Tuning a nanobody against Arp2/3 complex subunit 5

The target, actin-related protein 2/3 complex subunit 5 from Malvoideae: MAEAEKFMGSDNVEDILTKIENKSLKIESLIKQYKPIEAIKTALEGYPPQDERCKFANWIGVRKALMAIKDVEGILRSLNPQYYDILMKYVYRGLSTGDRTTCDQCLKIHEKLTEKAGFGCILRSLADTVNTI

The starting nanobody: QVQLVESGGGVVQPGRSLRLSCAASGFDFSVSLLGWYRQAPGKQRELVARILLRSLYINYADSVKGRFTISRDNSKNTMYLQMNSLKPEDTAVYYCAATEYLDEDAEMTHWGQGTQVTVSS

The predicted pose of the binder on its target:
């Protein structure tokens, strides 16, 4: 058990980081093709990484998709509502960065997402200590 | 034992180029956030550039953006800094640095000894 954990540590993180990089490259490609809806859908797919080292890397890719949104209402209409809670979590992560440009964009998304999903989305996103991003 | 060894420093005239290298060992290079920092005499050490993986995250100081390029080669455990259009203001000791802690506020935990870059007429 202990030896298996040692062999799984760094190699497992490297594999996850590689998958995150590939996902980020797909997001960038979709943005260059002027497909921000597809970029945000790609960013929201899959479960957030559990390893703290990978959460920062995942955020970098997601932020690119969030910053490409010009029509927030259009994005929200096309998203399956089951993704609203995870989107709100990323919005709150963006608000905590201190970067003005990121914060301004996340405030725009927060306003429209709250209007569409209700205050329960905020409460669920902030209360979830298990599926953190 | 962790080691970061810089090379490629020297004395050059303004407008010329240098390429710095950082050979790394003793830590998980491929999963680390890597960076170049510099310290001019009498000044505090400042960030020049940081890189995670090959292309996922690259961040430059405003003073070097467009002139410097950071890169890494995981197969050689080596990080690079291509420094073009050098100015006297770029004169400093350049340090490579790394951390295995990947979060927004991560501080670098491994440092090299530094290599001198001098840009003068």
């Amino acid at each position: 058990m202990a030896e298996a954990e040692k062999f799984m540590g760094s190699d497992n993180v490297e594999d996850i980081l590689t998958k995150i990089e590939n996902k980020s490259l797909k997001i960038e490609s979709l943005i260059k093709q002027y497909k921000p809806i597809e970029a945000i859908k790609t960013a929201l797919e899959g479960y957030p990484p559990q390893d703290e080292r990978c959460k920062f890397a995942n955020w970098i890719g997601v932020r690119k998709a969030l910053m490409a949104i010009k029509d927030v209402e259009g994005i929200l209409r096309s998203l399956n509502p089951q993704y609203y809670d995870i989107l709100m979590k990323y919005v709150y992560r963006g608000l905590s960065t201190g970067d003005r440009t990121t914060c301004d964009q996340c405030l725009k998304i927060h306003e429209k997402l709250t209007e569409k999903a209700g205050f329960g989305c905020i409460l669920r996103s902030l209360a979830d200590t298990v599926n953190t991003i | 034992q962790v080691q970061l060894v810089e090379s490629g420093g020297g004395v050059v005239q303004p407008g010329r180029s240098l390429r710095l290298s950082c050979a790394a060992s003793g830590f998980d290079f491929s999963v680390s956030l890597l960076g170049w920092y510099r310290q001019a005499p009498g000044k505090q050490r400042e960030l020049v550039a940081r890189i995670l993986l090959r292309s996922l995250y690259i961040n430059y100081a405003d003073s070097v953006k467009g002139r410097f390029t950071i890169s890494r080669d995981n197969s050689k455990n080596t990080m690079y800094l291509q420094m073009n259009s050098l100015k006297p203001e770029d004169t400093a000791v350049y340090y490579c640095a790394a951390t295995e802690y990947l979060d927004e506020d991560a501080e670098m935990t491994h440092w090299g000894q530094g290599t001198q870059v001098t840009v003068s007429s």

The site was mostly helical, with the target's acidic Glu14 and Glu21 flanking Leu17, and its Arg53, Phe56, Ala57 and Ile60 nearby. Numbering is sequential along each chain, not by an antibody scheme. Nothing was measured: all structures and effects on binding were computed. A script chose mutations and applied each set to the best design so far, the parent.

The first variant put valine in place of the binder's Ser30 and methionine in place of Ser55. These serines had hydrogen bonded to the target's Glu14 and Glu21, respectively. Predicted affinity roughly matched that of the parent, which was kept. Val30 rested against Glu14 and Met55 retained a backbone hydrogen bond to Glu21, suggesting that the serine hydroxyls were dispensable.

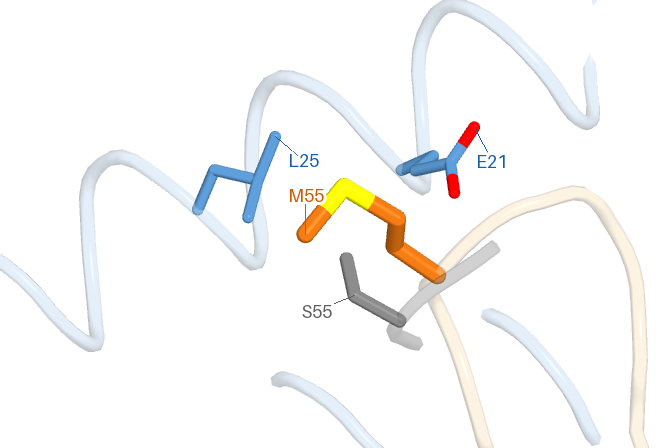
Methionine (orange) in place of Ser55 (gray), with the target's Glu21 and Leu25 (blue). Here and below, any dashes link polar atoms that lie close in one sampled model; the discussion ignores those that don't recur across predictions.

Next came threonine in place of Val31, which lay against the target's Val13, Glu14 and Leu17, and arginine in place of Leu53, which touched its Leu17 and Glu21. I read the prediction as a large gain for binding, and this variant became the parent. Both positions kept their contacts, while the new arginine added salt bridges to Glu14 and Glu21 and a hydrogen bond to the target's Thr18. Arginine plausibly suits this spot because its stem can cover leucine while its charged tip reaches the glutamates, though the mutations were not tested separately.

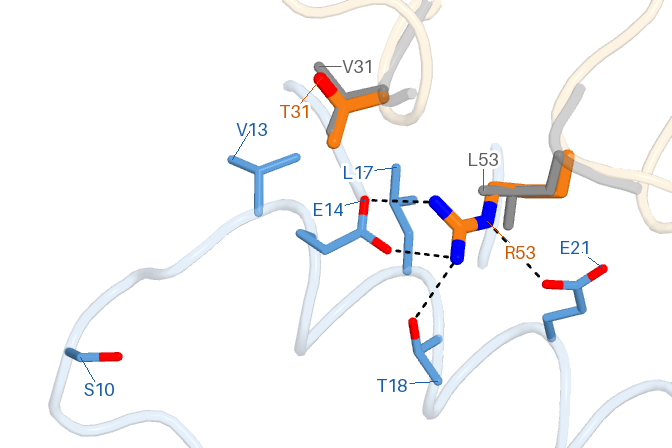
Threonine in place of Val31 and arginine in place of Leu53, with the target's Val13, Glu14, Leu17, Thr18 and Glu21.

Threonine in place of Asp28, which had no lasting target contact, was paired with leucine in place of the binder's glutamate-bridging Arg53. The nanobody was now predicted to bind less readily. Leucine still touched the target's Leu17 and Glu21 but made no polar bonds, a likely cause. The binder's Glu104 also lost its salt bridge to the target's Arg93.

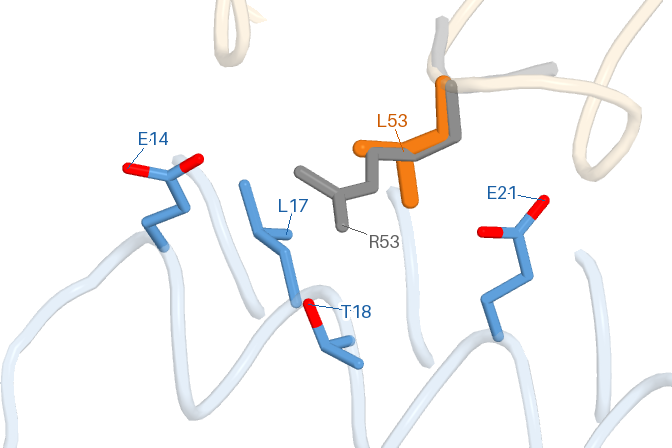
Leucine in place of the binder's Arg53, with the target's Glu14, Leu17, Thr18 and Glu21.

Another variant put leucine in place of Thr31, tyrosine in place of Leu52 and asparagine in place of the binder's Arg53. Leu52 had touched the target's Phe56, and the others its helix around Leu17. The computed outcome was a large loss of binding. The nanobody shifted, with Leu31 holding only the target's Val13, Tyr52 staying on Phe56 and Asn53 grazing Glu21. A poorer grip on that helix may explain it.

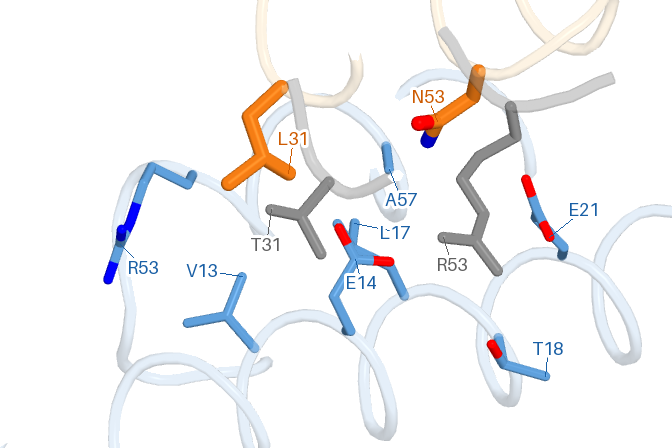
Leucine in place of Thr31 and asparagine in place of the binder's Arg53, with the target's Val13, Glu14, Leu17 and Glu21.

Histidine went in place of Ser30, which hydrogen bonded to the target's Glu14, and arginine in place of Thr31, which met its Val13, Glu14 and Leu17. Predicted affinity afterward was sharply reduced. His30 hardly reached Glu14, and Arg31 kept only Val13 while approaching the target's own Arg53. Lost contacts and repulsion between positive charges could both have contributed.

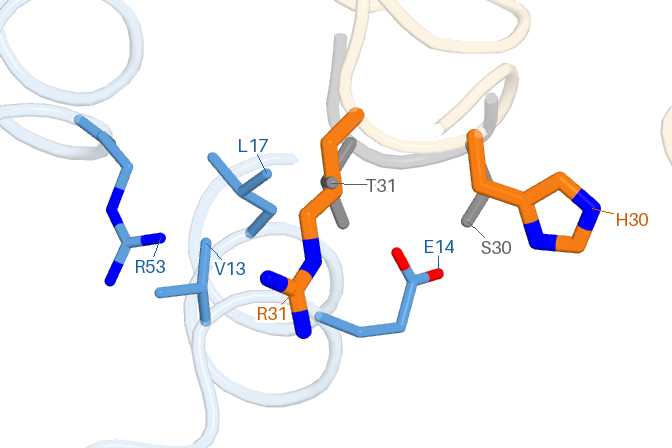
Histidine in place of Ser30 and arginine in place of Thr31, with the target's Val13, Glu14, Leu17 and Arg53.

Lysine in place of the binder's bridging Arg53 came with isoleucine in place of Ser55, which now only skimmed the target's Glu21, Leu25 and Lys64. Modelled affinity decreased relative to the parent. Ile55 settled against Glu21 and Leu25, while Lys53 kept the target's Leu17 and Thr18 but formed no salt bridge. Positive charge alone seemed insufficient, perhaps because lysine lacks arginine's broad, forked tip.

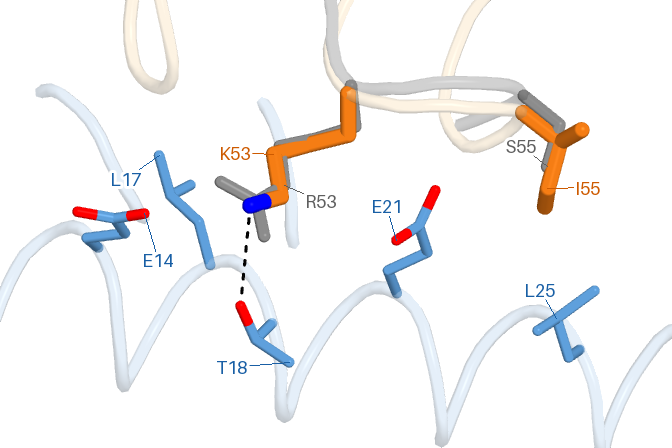
Lysine in place of the binder's Arg53 and isoleucine in place of Ser55, with the target's Glu14, Thr18, Glu21 and Leu25.

The same lysine in place of Arg53 was then combined with lysine in place of Glu104, which touched the target's Phe56 and paired with its Arg93. As I see the prediction, this was a heavy loss for binding. Lys104 stayed on Phe56, but the salt bridges from both positions disappeared. Reversing a charge that had complemented Arg93 probably added to the cost.

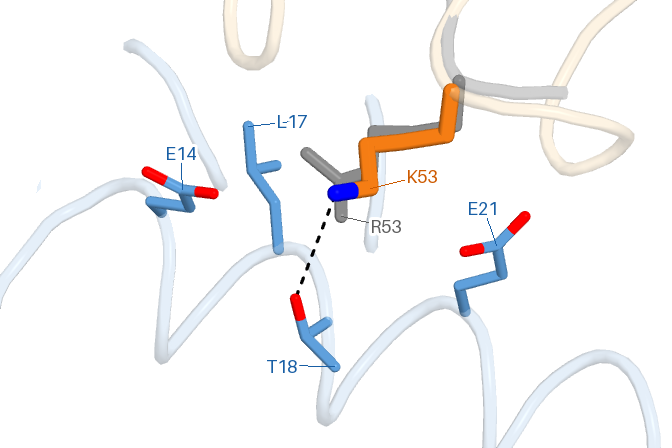
Lysine in place of the binder's Arg53, with the target's Glu14, Leu17, Thr18 and Glu21.

The next variant had isoleucine in place of Thr31 and tryptophan in place of the binder's Arg53, both bordering the target's Leu17, plus glutamine in place of Arg54, which made a backbone hydrogen bond to its Glu21. It was expected to bind less readily. Ile31 reached the target's Ser10 and Arg53, Gln54 lost the backbone bond, and Trp53 covered the target's Glu14, Leu17 and Glu21. Covering the glutamates was apparently no substitute for pairing with them.

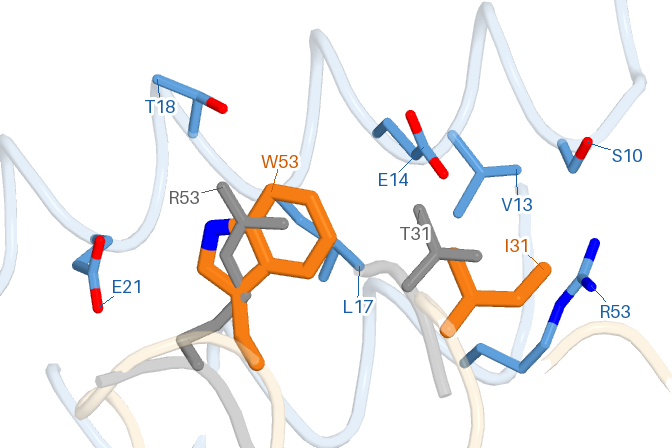
Isoleucine in place of Thr31 and tryptophan in place of the binder's Arg53, with the target's Ser10, Glu14, Leu17 and Glu21.

Glutamine went in place of Leu52, which leaned on the target's Phe56, and tyrosine in place of Asp103, which brushed the same ring. The predicted outcome was a major loss of binding. The model could not place the nanobody reliably, so contacts offered no explanation.

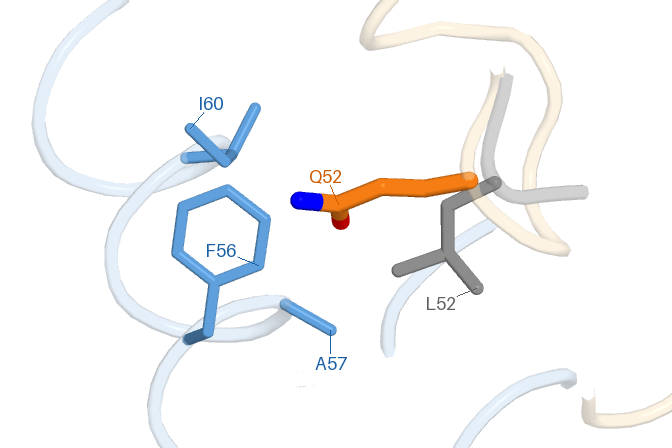
Glutamine in place of Leu52, overlaid on the parent's pose, with the target's Phe56, Ala57 and Ile60.

Serine in place of the binder's salt-bridging Arg53 accompanied asparagine in place of Ser55, at the fringe of the interface. Computed affinity after these mutations was greatly reduced. Again no dependable binding arrangement emerged, so it remains a guess that serine was too short to span the target's glutamates.

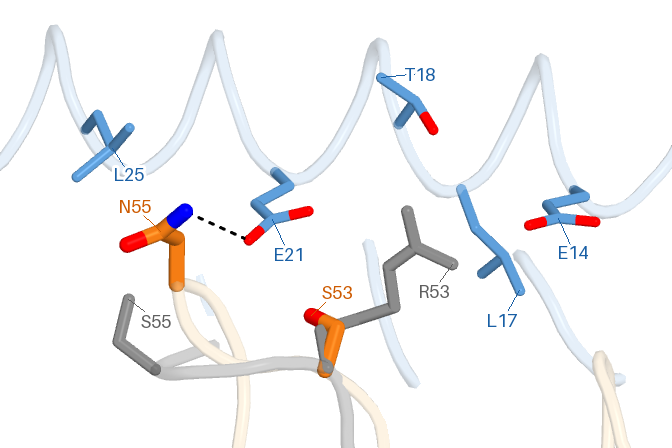
Serine in place of the binder's Arg53 and asparagine in place of Ser55, with the target's Glu14, Glu21 and Leu25.

Threonine in place of the noncontacting Asp28 returned, with glycine in place of the binder's Arg53, the link between the target's Glu14 and Glu21. Predicted affinity fell below the parent's. Gly53 scarcely met Glu21, and the binder's Glu104 parted from the target's Arg93. Removing the arginine side chain was the likeliest cause.

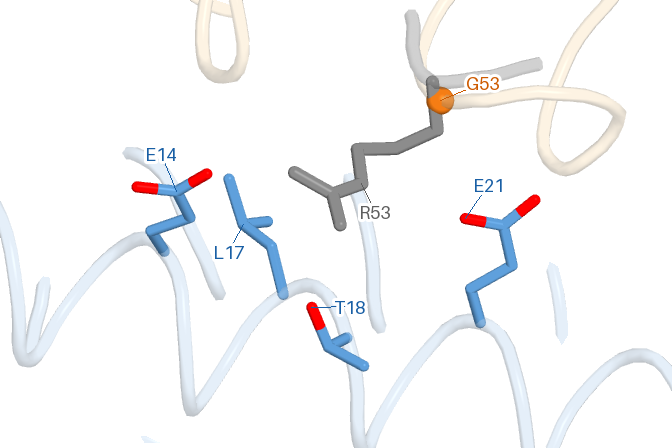
Glycine in place of the binder's Arg53, with the target's Glu14, Leu17, Thr18 and Glu21.

Threonine went in place of Tyr57, which lay across the target's Phe56 and Ile60, and asparagine in place of Asp103, which grazed Phe56. To my eye, the prediction was a large loss for binding. Asn103 remained peripheral, Thr57 hardly reached Ile60, and the binder's Leu56 left the target's Ala57. Despite new contacts nearby, this hydrophobic patch seemed to need more cover than threonine could give.

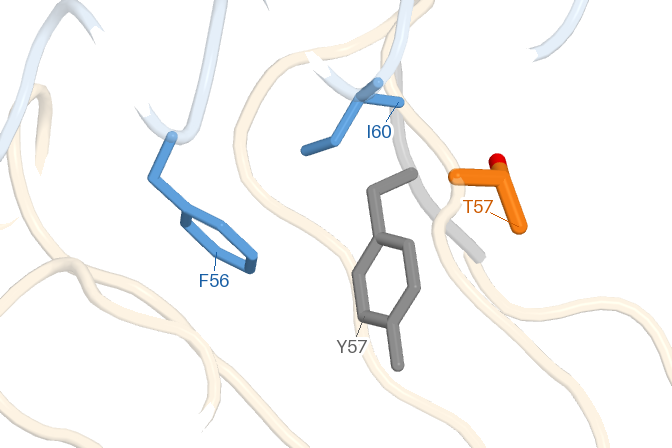
Threonine in place of Tyr57, with the target's Phe56 and Ile60.

Tryptophan was then put in place of each of Leu52, Leu102 and Asp103. Leu102 had touched the target's Arg53, while the others sat by its Phe56. The nanobody was now predicted to bind far less readily. Trp52 and Trp102 widened their contacts and Trp103 brushed the target's Glu52, but the binder's Thr31 came away from the target's Val13 and Glu14. The added bulk may have pried that edge open.

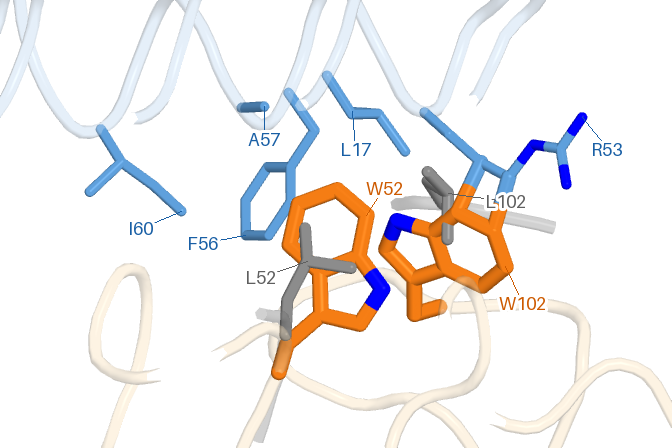
Tryptophan in place of both Leu52 and Leu102, with the target's Leu17, Arg53, Phe56 and Ala57.

Lysine in place of Ser30 and asparagine in place of the binder's Arg53 altered partners of the target's Glu14. With them came alanine in place of Glu100, which skimmed the target's Arg53. The modelled outcome was a loss of binding. Lys30 formed a salt bridge with Glu14, Asn53 hydrogen bonded to the target's Glu21, and Ala100 stayed marginal. Dividing the arginine's job between residues apparently did not replace it.

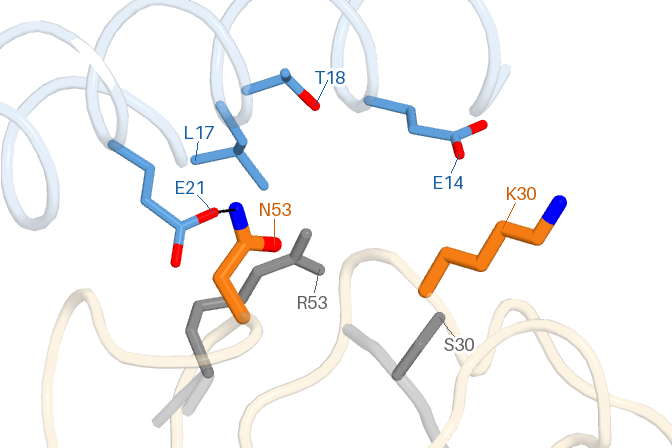
Lysine in place of Ser30 and asparagine in place of the binder's Arg53, with the target's Glu14 and Glu21.

Another variant put isoleucine in place of Thr31, by the target's Val13; valine in place of Leu56, on its Ile20, Glu21, Ala57 and Ile60; and histidine in place of Leu102, on its Arg53. Predicted affinity was essentially unchanged, and the parent stayed. Val56 lost Ile20, while Ile31 gained the target's Ser10 and His102 its Phe56. The target's Arg53 acquired a backbone hydrogen bond with His102 and a salt bridge with the binder's Glu100. Gains and losses may have cancelled.

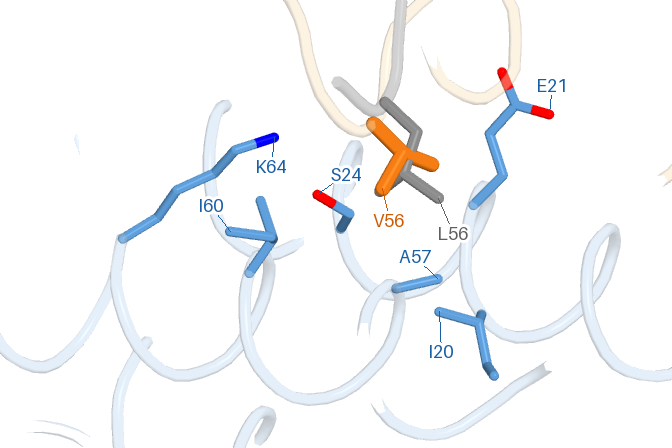
Valine in place of Leu56, with the target's Ile20, Glu21, Ala57 and Ile60.

Threonine in place of Asp28 and isoleucine in place of Leu33 changed residues without stable target contacts. They came with lysine in place of Arg54, which had a backbone hydrogen bond to the target's Glu21. Predicted affinity increased, and this variant became the parent. Lys54 kept that bond, Thr28 remained free and Ile33 brushed the target's Phe56. The binder's Leu56 and Glu104 lost contact with the target's Glu21 and Arg93, respectively. These contacts did not explain the gain.

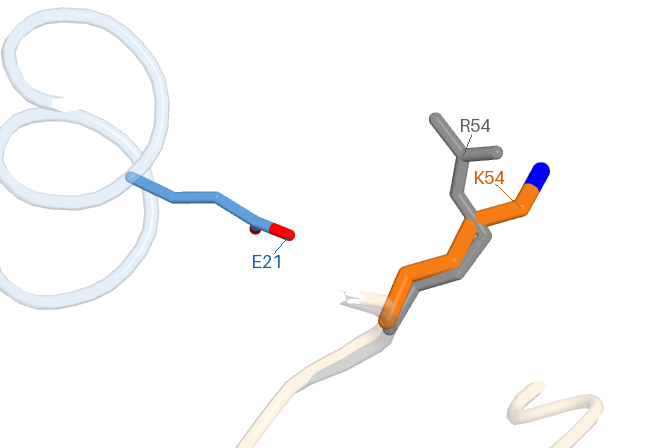
Lysine in place of Arg54, with the target's Glu21.

The new parent received glycine in place of its bridging Arg53, phenylalanine in place of Leu102, now against the target's Leu17 and Arg53, and glutamate in place of Asp103, near the target's Phe56. I read this as a steep predicted loss for binding. Gly53 only grazed the target's Glu21, Phe102 lost Leu17, and Glu103 stayed peripheral. Losing the salt bridges while uncovering Leu17 probably accounted for it.

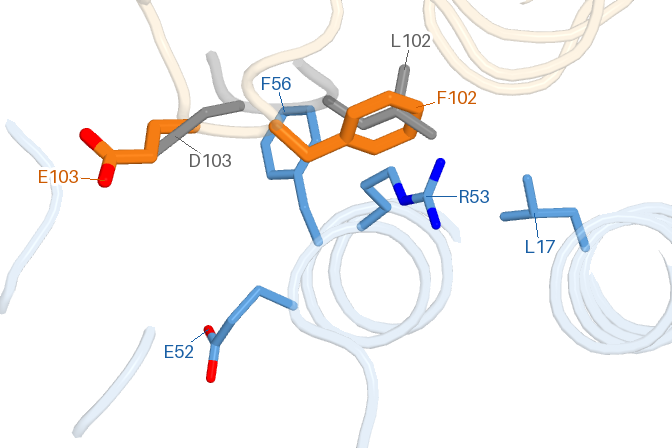
Phenylalanine in place of Leu102 and glutamate in place of Asp103, with the target's Leu17, Glu52, Arg53 and Phe56.

Aspartate went back in place of the noncontacting Thr28, and leucine in place of the binder's glutamate-paired Arg53. The nanobody was expected to bind much less readily. Asp28 hydrogen bonded to the target's Ser10 and Leu53 touched its Leu17 and Glu21, seemingly too little to offset the missing salt bridges. The binder's Leu56 also lost a backbone hydrogen bond to the target's Lys64.

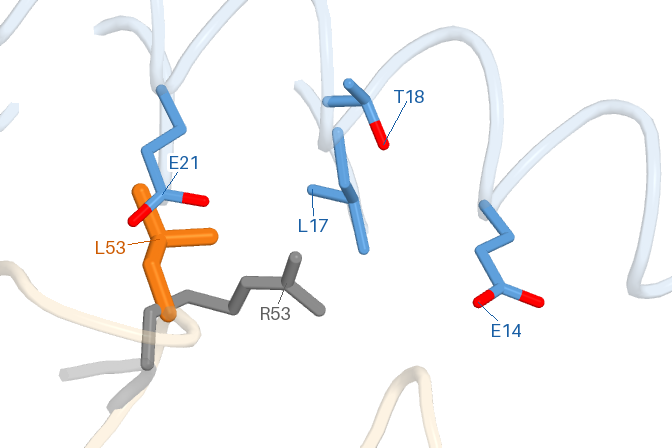
Leucine in place of the binder's Arg53, with the target's Glu14, Leu17, Thr18 and Glu21.

The best design carried forward Thr28, Thr31, Ile33, Arg53 and Lys54. It was predicted to bind far better than the start, with moderate confidence in the modelled interface.

Its sequence: QVQLVESGGGVVQPGRSLRLSCAASGFTFSTSILGWYRQAPGKQRELVARILRKSLYINYADSVKGRFTISRDNSKNTMYLQMNSLKPEDTAVYYCAATEYLDEDAEMTHWGQGTQVTVSS

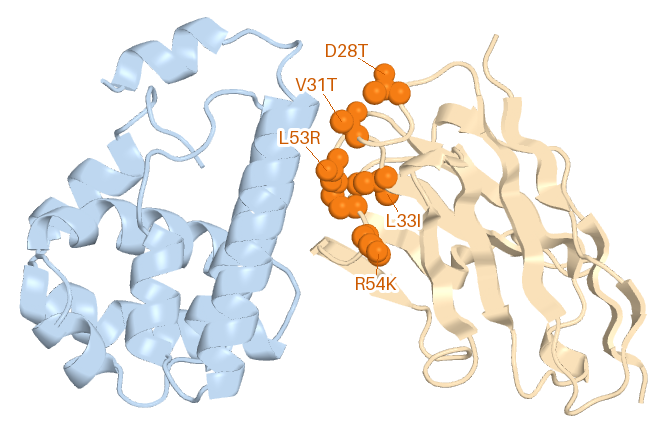
The final complex, with the target pale blue, the binder pale orange and side chains that differ from the start as orange spheres.

Above all, the predictions favored arginine at binder position 53, lying over the target's Leu17 and bonding with its Glu14, Thr18 and Glu21. Every variant that replaced it fared worse, even with lysine, though each also carried other mutations. They also favored hydrophobic cover for the target's Phe56, Ala57 and Ile60 from the binder's Leu52, Leu56 and aromatic Tyr57, with Leu102 against the target's Leu17 and Arg53. A compact, branched residue such as threonine suited binder position 31, beside Ser30 and its hydrogen bond to the target's Glu14. The combinations tried argued against positive charge at binder positions 31 and 104, a small residue at 57, and tryptophans crowded together at 52, 102 and 103.